Biochemist: The target is Bacteriohemerythrin from Heliorestis: MKEAHLDMLWWTDELASGLDFIDSQHKELFTRVNEVFSAVDINDPAKIGSTFEYLITYVIEHFGDEESYMILYMYDKFPEHRESHNYFVLKVSDLYRRFMTEDISEEVRKELVTELQLLLVEWLVNHIHNYDKKLALAIREKNSD
The starting minibinder, our first working design, is: NKEIVIGTVKYLLSLIFDLMKEYKDKDDEEREELEENIDFLIYLLKKFLKRHGNGDDVEEVKEIVKAMFDNGDTDFTDEEKEELVEKIV

Backbone model:
């Protein structure tokens, strides 16, 4: 098994934020991540690179949208939420640049892909539970007032 | 749509700005890594604007950059501001 026992990232109802647009974006993120995992499964470096870059682009759009809402609603936990966004963008950007280095060995490339998979699984689910659901709750409560 | 483009631009510029401020305070080793991050984020923003932007985006980028510098407690020169905009657009 290409050393990664790849557990595809599964959407569950526990991840639902209660806001359709946020939940739709999170489901799309899961699709983007699973496309990276699928490219890893077939061991196609060009496909890994292209799916990886597409994921980064979509993540950045998603973060921009969330931060616009945090500003609109004067969300009091915006600074710490943004720190989580910035952490992920910087980590994934570093991995992408190292992956795209022309001189890396196959062994280093496999290590980078493994590090990416762990980051995507751990960060995304944790971020939804600890940050995005709280933002969604705050938005729902302000709309109910 | 234009709101999504502006939101993305604001997010990336805000992160780039934070790194540029950190860059001024760091030593040579930490500066090299920050510079790589800044250059890559600028590359991503430029690529995003080419794919999704139009001529109006140049003015919007300039306005966002100006607003960030006006609100900041930073010592960025007008030349540094112009260089950032030129790298993006």
């Amino acid at each position: 098994m290409k050393e990664a026992h790849l557990d595809m990232l599964w959407w569950t109802d526990e991840l639902a934020s209660g806001l359709d647009f946020i939940d739709s974006q999170h489901k799309e993120l899961f699709t983007r991540v699973n496309e990276v995992f699928s490219a890893v499964d077939i061991n196609d470096p060009a496909k890994i690179g292209s799916t990886f870059e597409y994921l980064i682009t979509y993540v950045i759009e998603h973060f921009g949208d969330e931060e616009s809402y945090m500003i609109l609603y004067m969300y009091d936990k915006f600074p710490e939420h943004r720190e989580s966004h910035n952490y992920f963008v910087l980590k994934v950007s570093d991995l992408y640049r190292r992956f795209m280095t022309e001189d890396i060995s196959e062994e280093v490339r496999k290590e980078l892909v493994t590090e990416l998979q762990l980051l995507l699984v751990e960060w995304l689910v944790n971020h939804i539970h600890n940050y995005d659901k709280k933002l969604a709750l705050a938005i729902r409560e302000k709309n109910s007032d | 749509n234009k709101e999504i483009v502006i939101g993305t631009v604001k997010y990336l510029l805000s992160l780039i700005f934070d790194l540029m401020k950190e860059y001024k305070d760091k030593d040579d080793e930490e500066r090299e890594e920050l510079e790589e991050n800044i250059d890559f984020l600028i590359y991503l923003l430029k690529k995003f604007l080419k794919r999704h932007g139009n001529g109006d985006d140049v003015e919007e980028v300039k306005e966002i950059v100006k607003a960030m510098f006006d609100n900041g407690d930073t010592d960025f020169t007008d030349e540094e501001k112009e260089e950032l905009v030129e790298k993006i657009v």
Everything we say about structure and binding comes from computational prediction; none of it has been measured. The first mutant carries E36L and L41I, both in the binder's helix 2. E36 only grazes the target's R97, and L41 lies lightly against V89, L90 and S93. How does it compare?

Structural biologist: It is predicted to bind about as well as the working design, which stays as it is. L36 still only grazes R97, while I41 settles on L90. Elsewhere, F40 loses its contact with R97. Leucine and isoleucine are similar in size and greasiness, which probably explains why so little changes at 41.

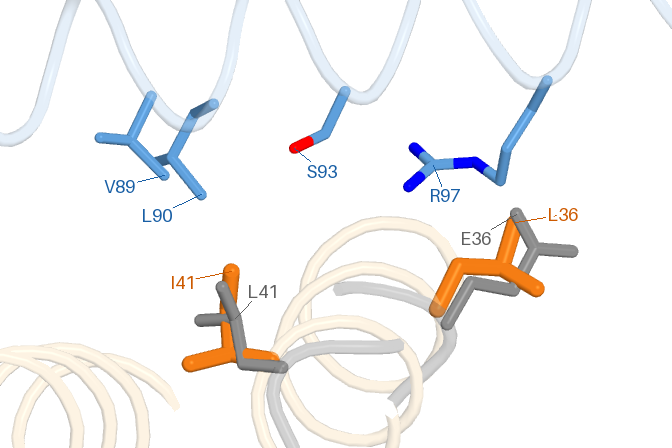
Close-up of E36L and L41I near the target's V89, L90, S93 and R97, with old side chains in gray, new ones in orange and target residues in blue. The close-ups each come from a single predicted structure, whose polar contacts are dashed; the text goes by what most predictions agree on, which may be fewer bonds.

Biochemist: Now Y11V with L12M, neighbors in helix 1. Y11 packs among the target's I60, F63, G64, E67, H85 and V89 and hydrogen-bonds to N86. L12 packs against I60.

Structural biologist: This mutant is predicted to bind much worse, and the model no longer places either new side chain reliably, so there are no new contacts to read. Valine has neither the aromatic ring nor the hydroxyl of tyrosine, a likely handicap in that pocket. The pair changes together, though, so L12M may contribute.

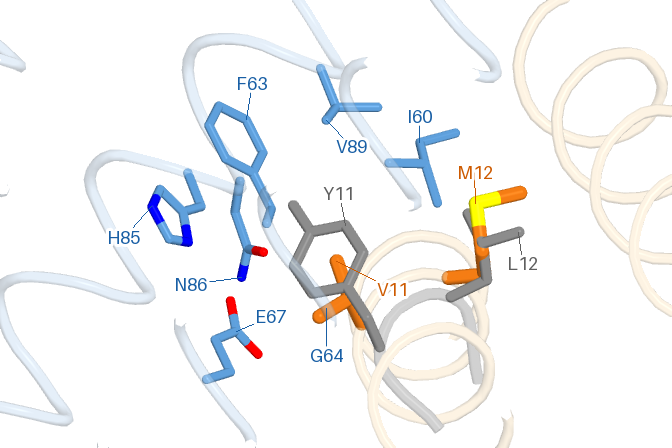
Close-up of Y11V and L12M, with the target's I60, F63, G64, E67, H85, N86 and V89.

Biochemist: The next mutant has Y11N in helix 1, plus L44F and K47Q in helix 2. Y11 has the contacts just described, L44 brushes I56, and K47 forms a salt bridge with the target's E53.

Structural biologist: Affinity is expected to be greatly reduced. The binder's position becomes uncertain, and none of the three new residues has a dependable contact. Asparagine is small and polar where tyrosine fills a largely greasy pocket, and glutamine has no charge to pair with E53. Either loss could matter; the mutant can't separate them.

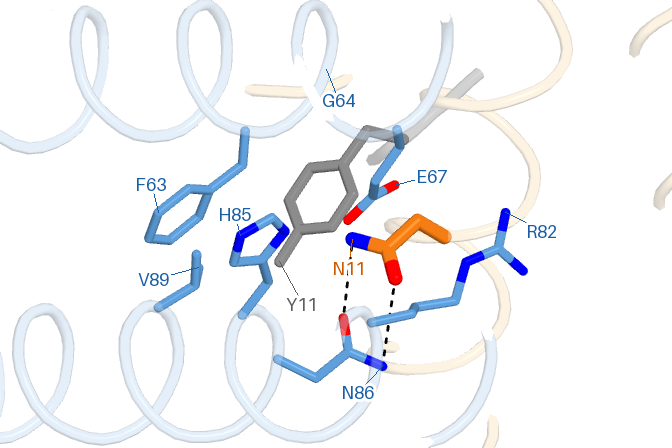
Close-up of Y11N, with the target's F63, G64, E67, R82, H85, N86 and V89.

Biochemist: Three edits in helix 2 of the same working design: E36P, L41E and F48L. E36 grazes R97, L41 rests lightly on V89, L90 and S93, and F48 packs against E61.

Structural biologist: The prediction is for worse binding. E41 gains a hydrogen bond to S93, but L48 now makes only slight contact with E61. N37 loses L90, while L15 picks it up. One plausible cost is the charge that E41 brings beside the greasy V89 and L90. Proline also tends to disturb helices, so the blame can't be assigned to one edit.

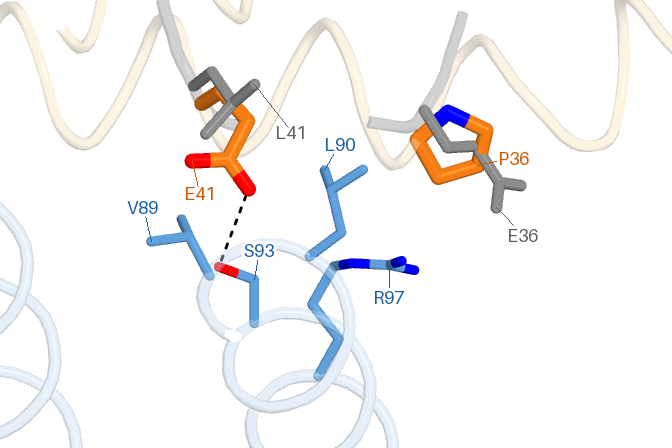
Close-up of E36P and L41E, with the target's V89, L90, S93 and R97.

Biochemist: What about L15M in helix 1 with L41T in helix 2? L15 packs against N86 and V89, and L41 has the same light contacts as before.

Structural biologist: This one, too, is expected to reduce affinity. Yet M15 keeps N86 and V89 and adds L90, so the contacts at 15 don't explain the result. T41 keeps only a faint touch on L90. Threonine is smaller and more polar than leucine, which may weaken that greasy patch, but the two edits aren't tested apart.

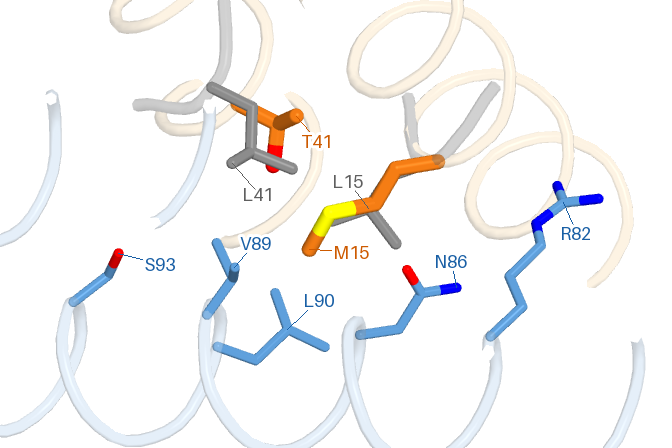
Close-up of L15M and L41T, with the target's R82, N86, V89, L90 and S93.

Biochemist: Next, Y11M in helix 1 and R51A in helix 2. Y11 still has its broad packing and its hydrogen bond to N86; R51 merely skims T57.

Structural biologist: Much weaker binding is predicted. Here the new contacts are visible: M11 reaches only F63 and V89, and the hydrogen bond to N86 is gone. A51 touches nothing steadily. L15 gains L90 and H52 gains a hydrogen bond to E61, while N37 loses L90. Methionine is greasy but can't hydrogen-bond as tyrosine's hydroxyl does, so that loss is a reasonable suspect.

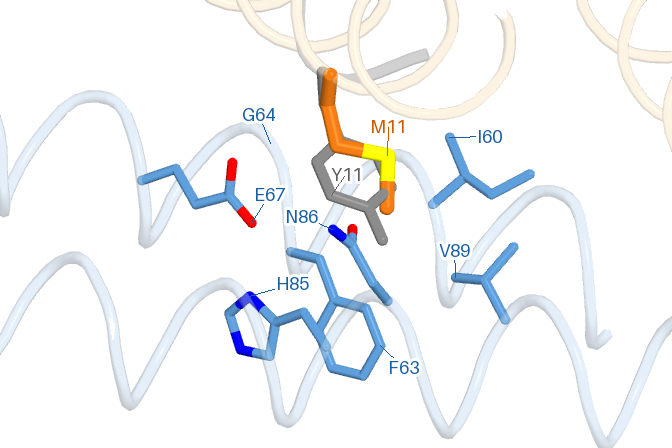
Close-up of Y11M, with the target's I60, F63, G64, E67, H85, N86 and V89.

Biochemist: Two helix 1 edits now, L12R and L15G. L12 packs against I60, and L15 against N86 and V89.

Structural biologist: The mutant is predicted to bind far worse than the working design, and the model can't settle where either residue goes. Arginine puts a charge where leucine met the greasy I60, and glycine has no side chain to cover V89. Both changes plausibly hurt, in unknown proportion.

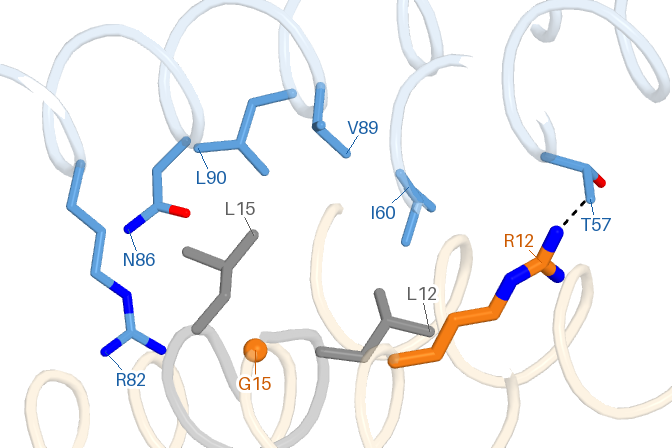
Close-up of L12R and L15G, with the target's T57, I60, R82, N86, V89 and L90.

Biochemist: Consider S14Y in helix 1 with N37W and F40W in helix 2. S14 hydrogen-bonds to R82 through both its backbone and its side chain. N37 packs against L90 and hydrogen-bonds to R97. F40 packs against S93, Y96 and R97.

Structural biologist: Binding is predicted to be worse, even though W37 covers more of the target: L90, S93, D94 and R97. It loses the hydrogen bond to R97. W40 keeps S93 and Y96 and adds a hydrogen bond to S93, but gives up R97. Y14 retains only the backbone hydrogen bond to R82, and L19 loses L90. Perhaps the added bulk disturbs neighboring contacts; in any case, more surface covered doesn't mean a better prediction.

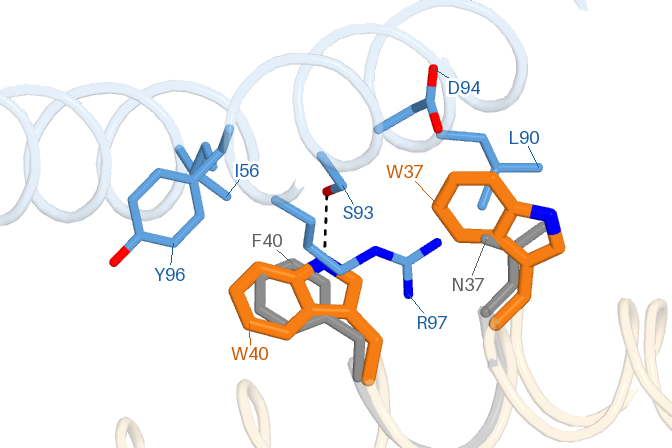
Close-up of N37W and F40W, with the target's I56, L90, S93, D94, Y96 and R97.

Biochemist: The working design is still the starting one. Try Y11F in helix 1, with F40R and R51A in helix 2. The old residues are the pocket-filling Y11, F40 against S93, Y96 and R97, and R51 near T57.

Structural biologist: A large drop in affinity is expected, with no reliable placement for the new residues. Phenylalanine keeps the ring and loses only the hydroxyl, so this could point to the hydrogen bond to N86. But R40 also brings a positive charge toward the target's R97, where repulsion is likely. The mutant doesn't tell us which matters more.

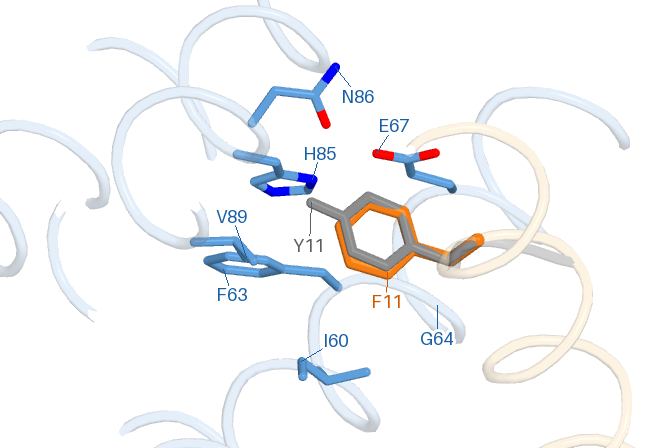
Close-up of Y11F laid onto the earlier design's pose, with the target's I60, F63, G64, E67, H85, N86 and V89.

Biochemist: And Y11H in helix 1, together with F40Y and F48P in helix 2? Y11 and F40 have the contacts we've covered, and F48 packs against E61.

Structural biologist: Again binding is predicted to be much worse, and the interface is no longer defined well enough to read. Histidine is a smaller, more polar ring than tyrosine. Proline within a helix is a serious suspect as well, since it can't supply the usual backbone hydrogen bond. F40Y is the mildest change, but nothing here clears it.

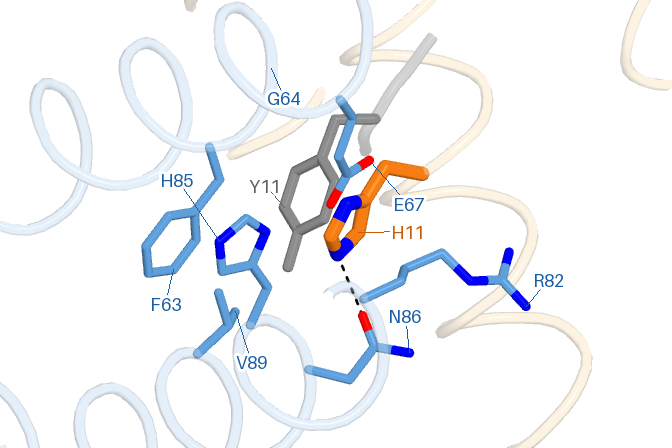
Close-up of Y11H, with the target's F63, G64, E67, R82, H85, N86 and V89.

Biochemist: Three edits along helix 1: T8Y, S14Q and L15Q. T8 packs against I60 and E61, S14 hydrogen-bonds to R82, and L15 packs against N86 and V89.

Structural biologist: The expected effect is a severe loss of affinity, and the model gives no trustworthy contacts for any of the three. Glutamine at 15 swaps a greasy side chain for a polar one beside V89, a likely problem. The bulk of Y8 could also matter, and the edits aren't separated.

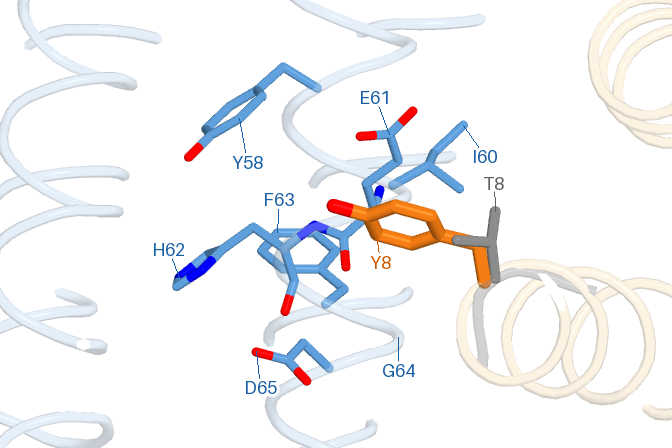
Close-up of T8Y laid onto the earlier design's pose, with the target's Y58, I60, E61, H62, F63, G64 and D65.

Biochemist: Now D18Y in helix 1 and N37D in helix 2. D18 forms a salt bridge with the target's R82; N37 packs against L90 and hydrogen-bonds to R97.

Structural biologist: This mutant is predicted to bind better, so both edits are carried forward and it becomes the working design. D37 stays on L90 and forms a salt bridge with R97, its negative charge matching the arginine's positive one. That is the likeliest gain. Y18 gives up the salt bridge with R82 and only grazes N86. S14 also loses hydrogen bonding to R82, and F40 loses R97, while L15 gains L90. The edits come as a pair, so D37's share is an inference.

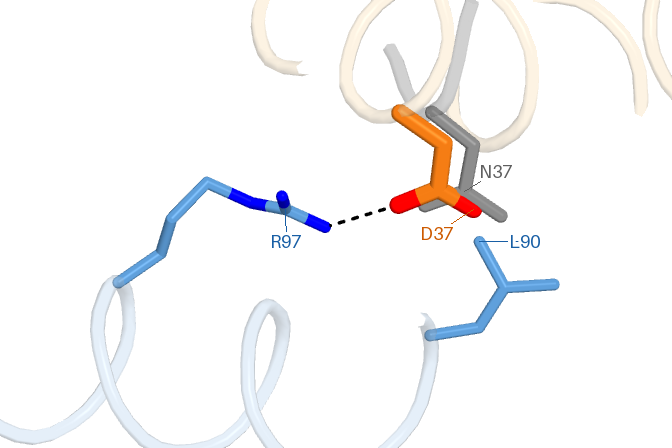
Close-up of N37D, with the target's L90 and R97.

Biochemist: On that new working design, take L12Q and L15I in helix 1. L12 packs against I60, and L15 now packs against N86, V89 and L90.

Structural biologist: It is predicted to bind much worse. Q12 still sits on I60, but I15 keeps only V89, losing N86 and L90. L44 gains I56, without rescuing the prediction. Isoleucine is as greasy as leucine but differently branched, which may be why it covers less here. The polar Q12 against I60 may also cost something.

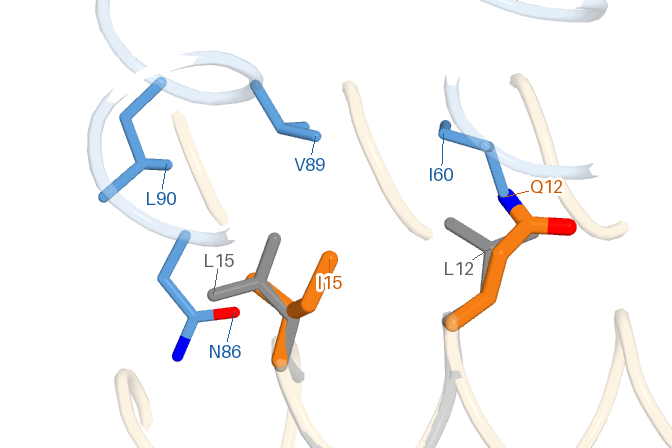
Close-up of L12Q and L15I, with the target's I60, N86, V89 and L90.

Biochemist: L15A in helix 1 with L41S in helix 2 is next. L15 packs against N86, V89 and L90, while L41 lightly touches V89 and L90.

Structural biologist: Affinity is expected to fall sharply, and the model is unsure of the binding position. Both edits shrink a greasy side chain, and serine adds polarity. Less greasy cover over V89 and L90 is the probable reason, though the share of each edit is unknown.

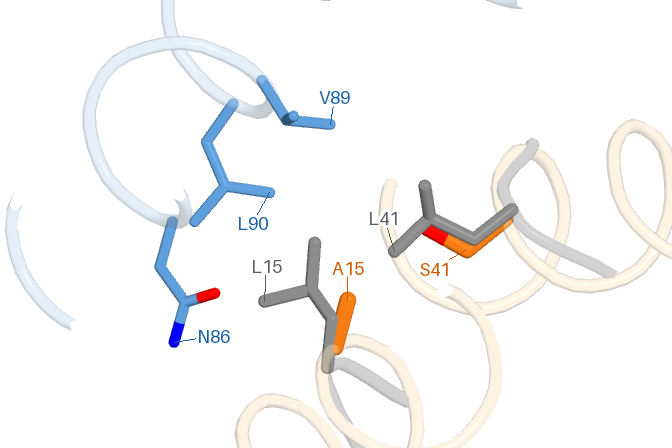
Close-up of L15A and L41S laid onto the earlier design's pose, with the target's N86, V89 and L90.

Biochemist: What happens with T8A and L15Y in helix 1 plus D37E in helix 2? T8 now packs against E61 alone, L15 covers N86, V89 and L90, and D37 packs on L90 and pairs with R97.

Structural biologist: Binding is predicted to be far worse, with no dependable contacts at any edited position. Tyrosine is much larger than leucine and may not fit at 15. Glutamate keeps the charge of D37 but is longer, so charge alone may not be enough at 37. With T8A present too, both remain suspicions.

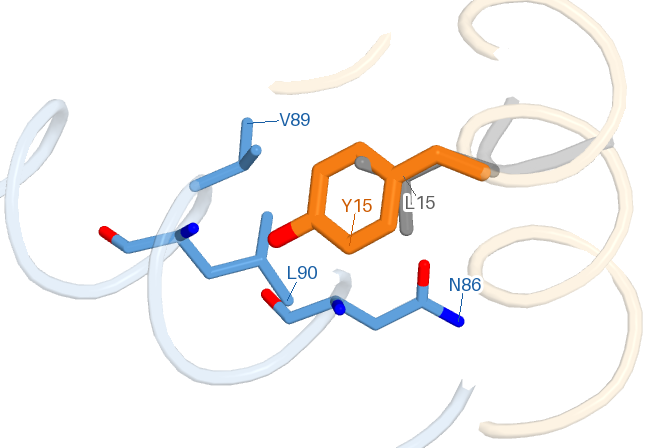
Close-up of L15Y laid onto the earlier design's pose, with the target's N86, V89 and L90.

Biochemist: Next come G7N in helix 1, K26A in the loop and R51Q in helix 2. G7 grazes G64 and S68; K26 and R51 have no steady contact with the target in this working design.

Structural biologist: The mutant is expected to enhance affinity, and all three edits join the working design. The direct contacts hardly explain it: N7 still only grazes G64 and S68, and A26 and Q51 touch nothing steadily. The one visible gain is F40 packing against R97 again. No single edit can take the credit.

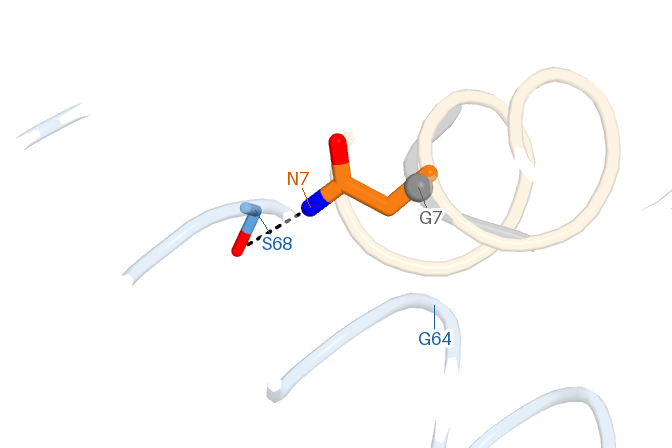
Close-up of G7N, with the target's G64 and S68.

Biochemist: On the updated working design, try L12I and L15V in helix 1 with Y43F in helix 2. L12 packs against I60, L15 against N86, V89 and L90, and Y43 both packs against E53 and hydrogen-bonds to it.

Structural biologist: Worse binding is predicted, so none of these edits is kept. I12 holds on to I60, but V15 only skims N86 and L90, and F43 just brushes E53 without the hydrogen bond. Valine's smaller size and phenylalanine's missing hydroxyl are both plausible causes.

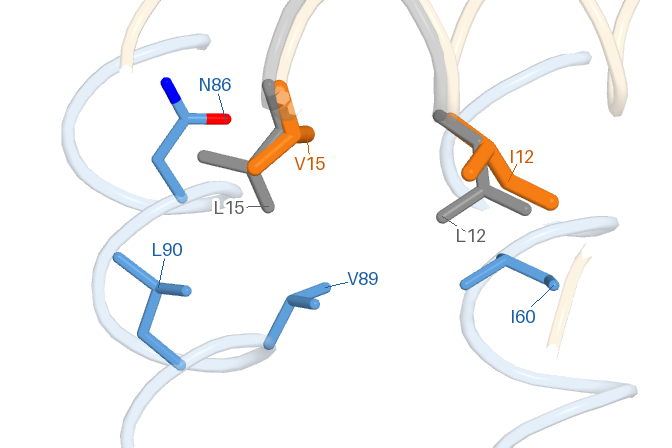
Close-up of L12I and L15V, with the target's I60, N86, V89 and L90.

Biochemist: Which design stands as the best overall?

Structural biologist: The one carrying D18Y, N37D, G7N, K26A and R51Q, which is predicted to bind better than the start: NKEIVINTVKYLLSLIFYLMKEYKDADDEEREELEEDIDFLIYLLKKFLKQHGNGDDVEEVKEIVKAMFDNGDTDFTDEEKEELVEKIV

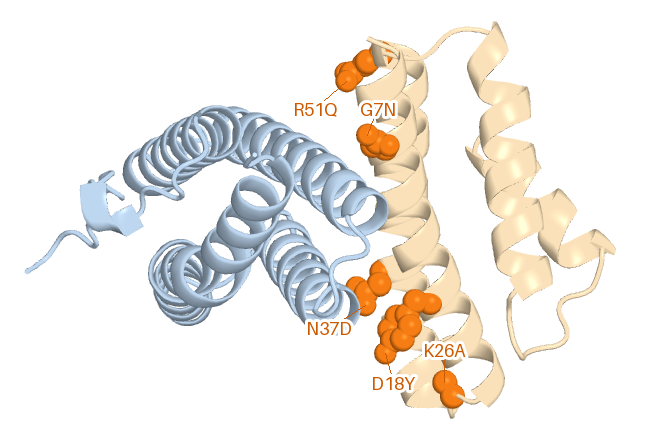
The whole final complex, with the target in pale blue, the binder in pale orange and the side chains that differ from the start as orange spheres.

Biochemist: So what does this target want from a binder?

Structural biologist: In helix 1, the predictions favor tyrosine at 11, which fits among I60, F63, G64, E67, H85 and V89 and hydrogen-bonds near H85 and N86. Valine, asparagine, methionine, phenylalanine and histidine all come out much worse, though always alongside other edits. They also favor leucine at 15, over N86, V89 and L90; smaller, polar, bulkier and even similar greasy replacements all sit in losing mutants. Leucine at 12, against I60, follows the same pattern.

Biochemist: And helix 2?

Structural biologist: Aspartate at 37 is favored, packing on L90 and pairing with R97. Phenylalanine at 40 suits S93, Y96 and R97; tryptophan, arginine and tyrosine there appear only in losing sets. Y43 and K47 both engage E53, through a hydrogen bond and a salt bridge, and F48 covers T57 and E61. Those three are best kept, on thinner evidence.

Biochemist: What should a designer avoid?

Structural biologist: The predictions disfavor polar or charged side chains facing I60, V89 and L90, a positive charge near R97, and proline in helix 2, though each appears only in combination with other edits. Extra bulk isn't reliably useful either. Positions 7, 18, 26 and 51, at or beyond the edge of the contacts, seem freer to change: the gains include edits there, even one that gives up a salt bridge with R82.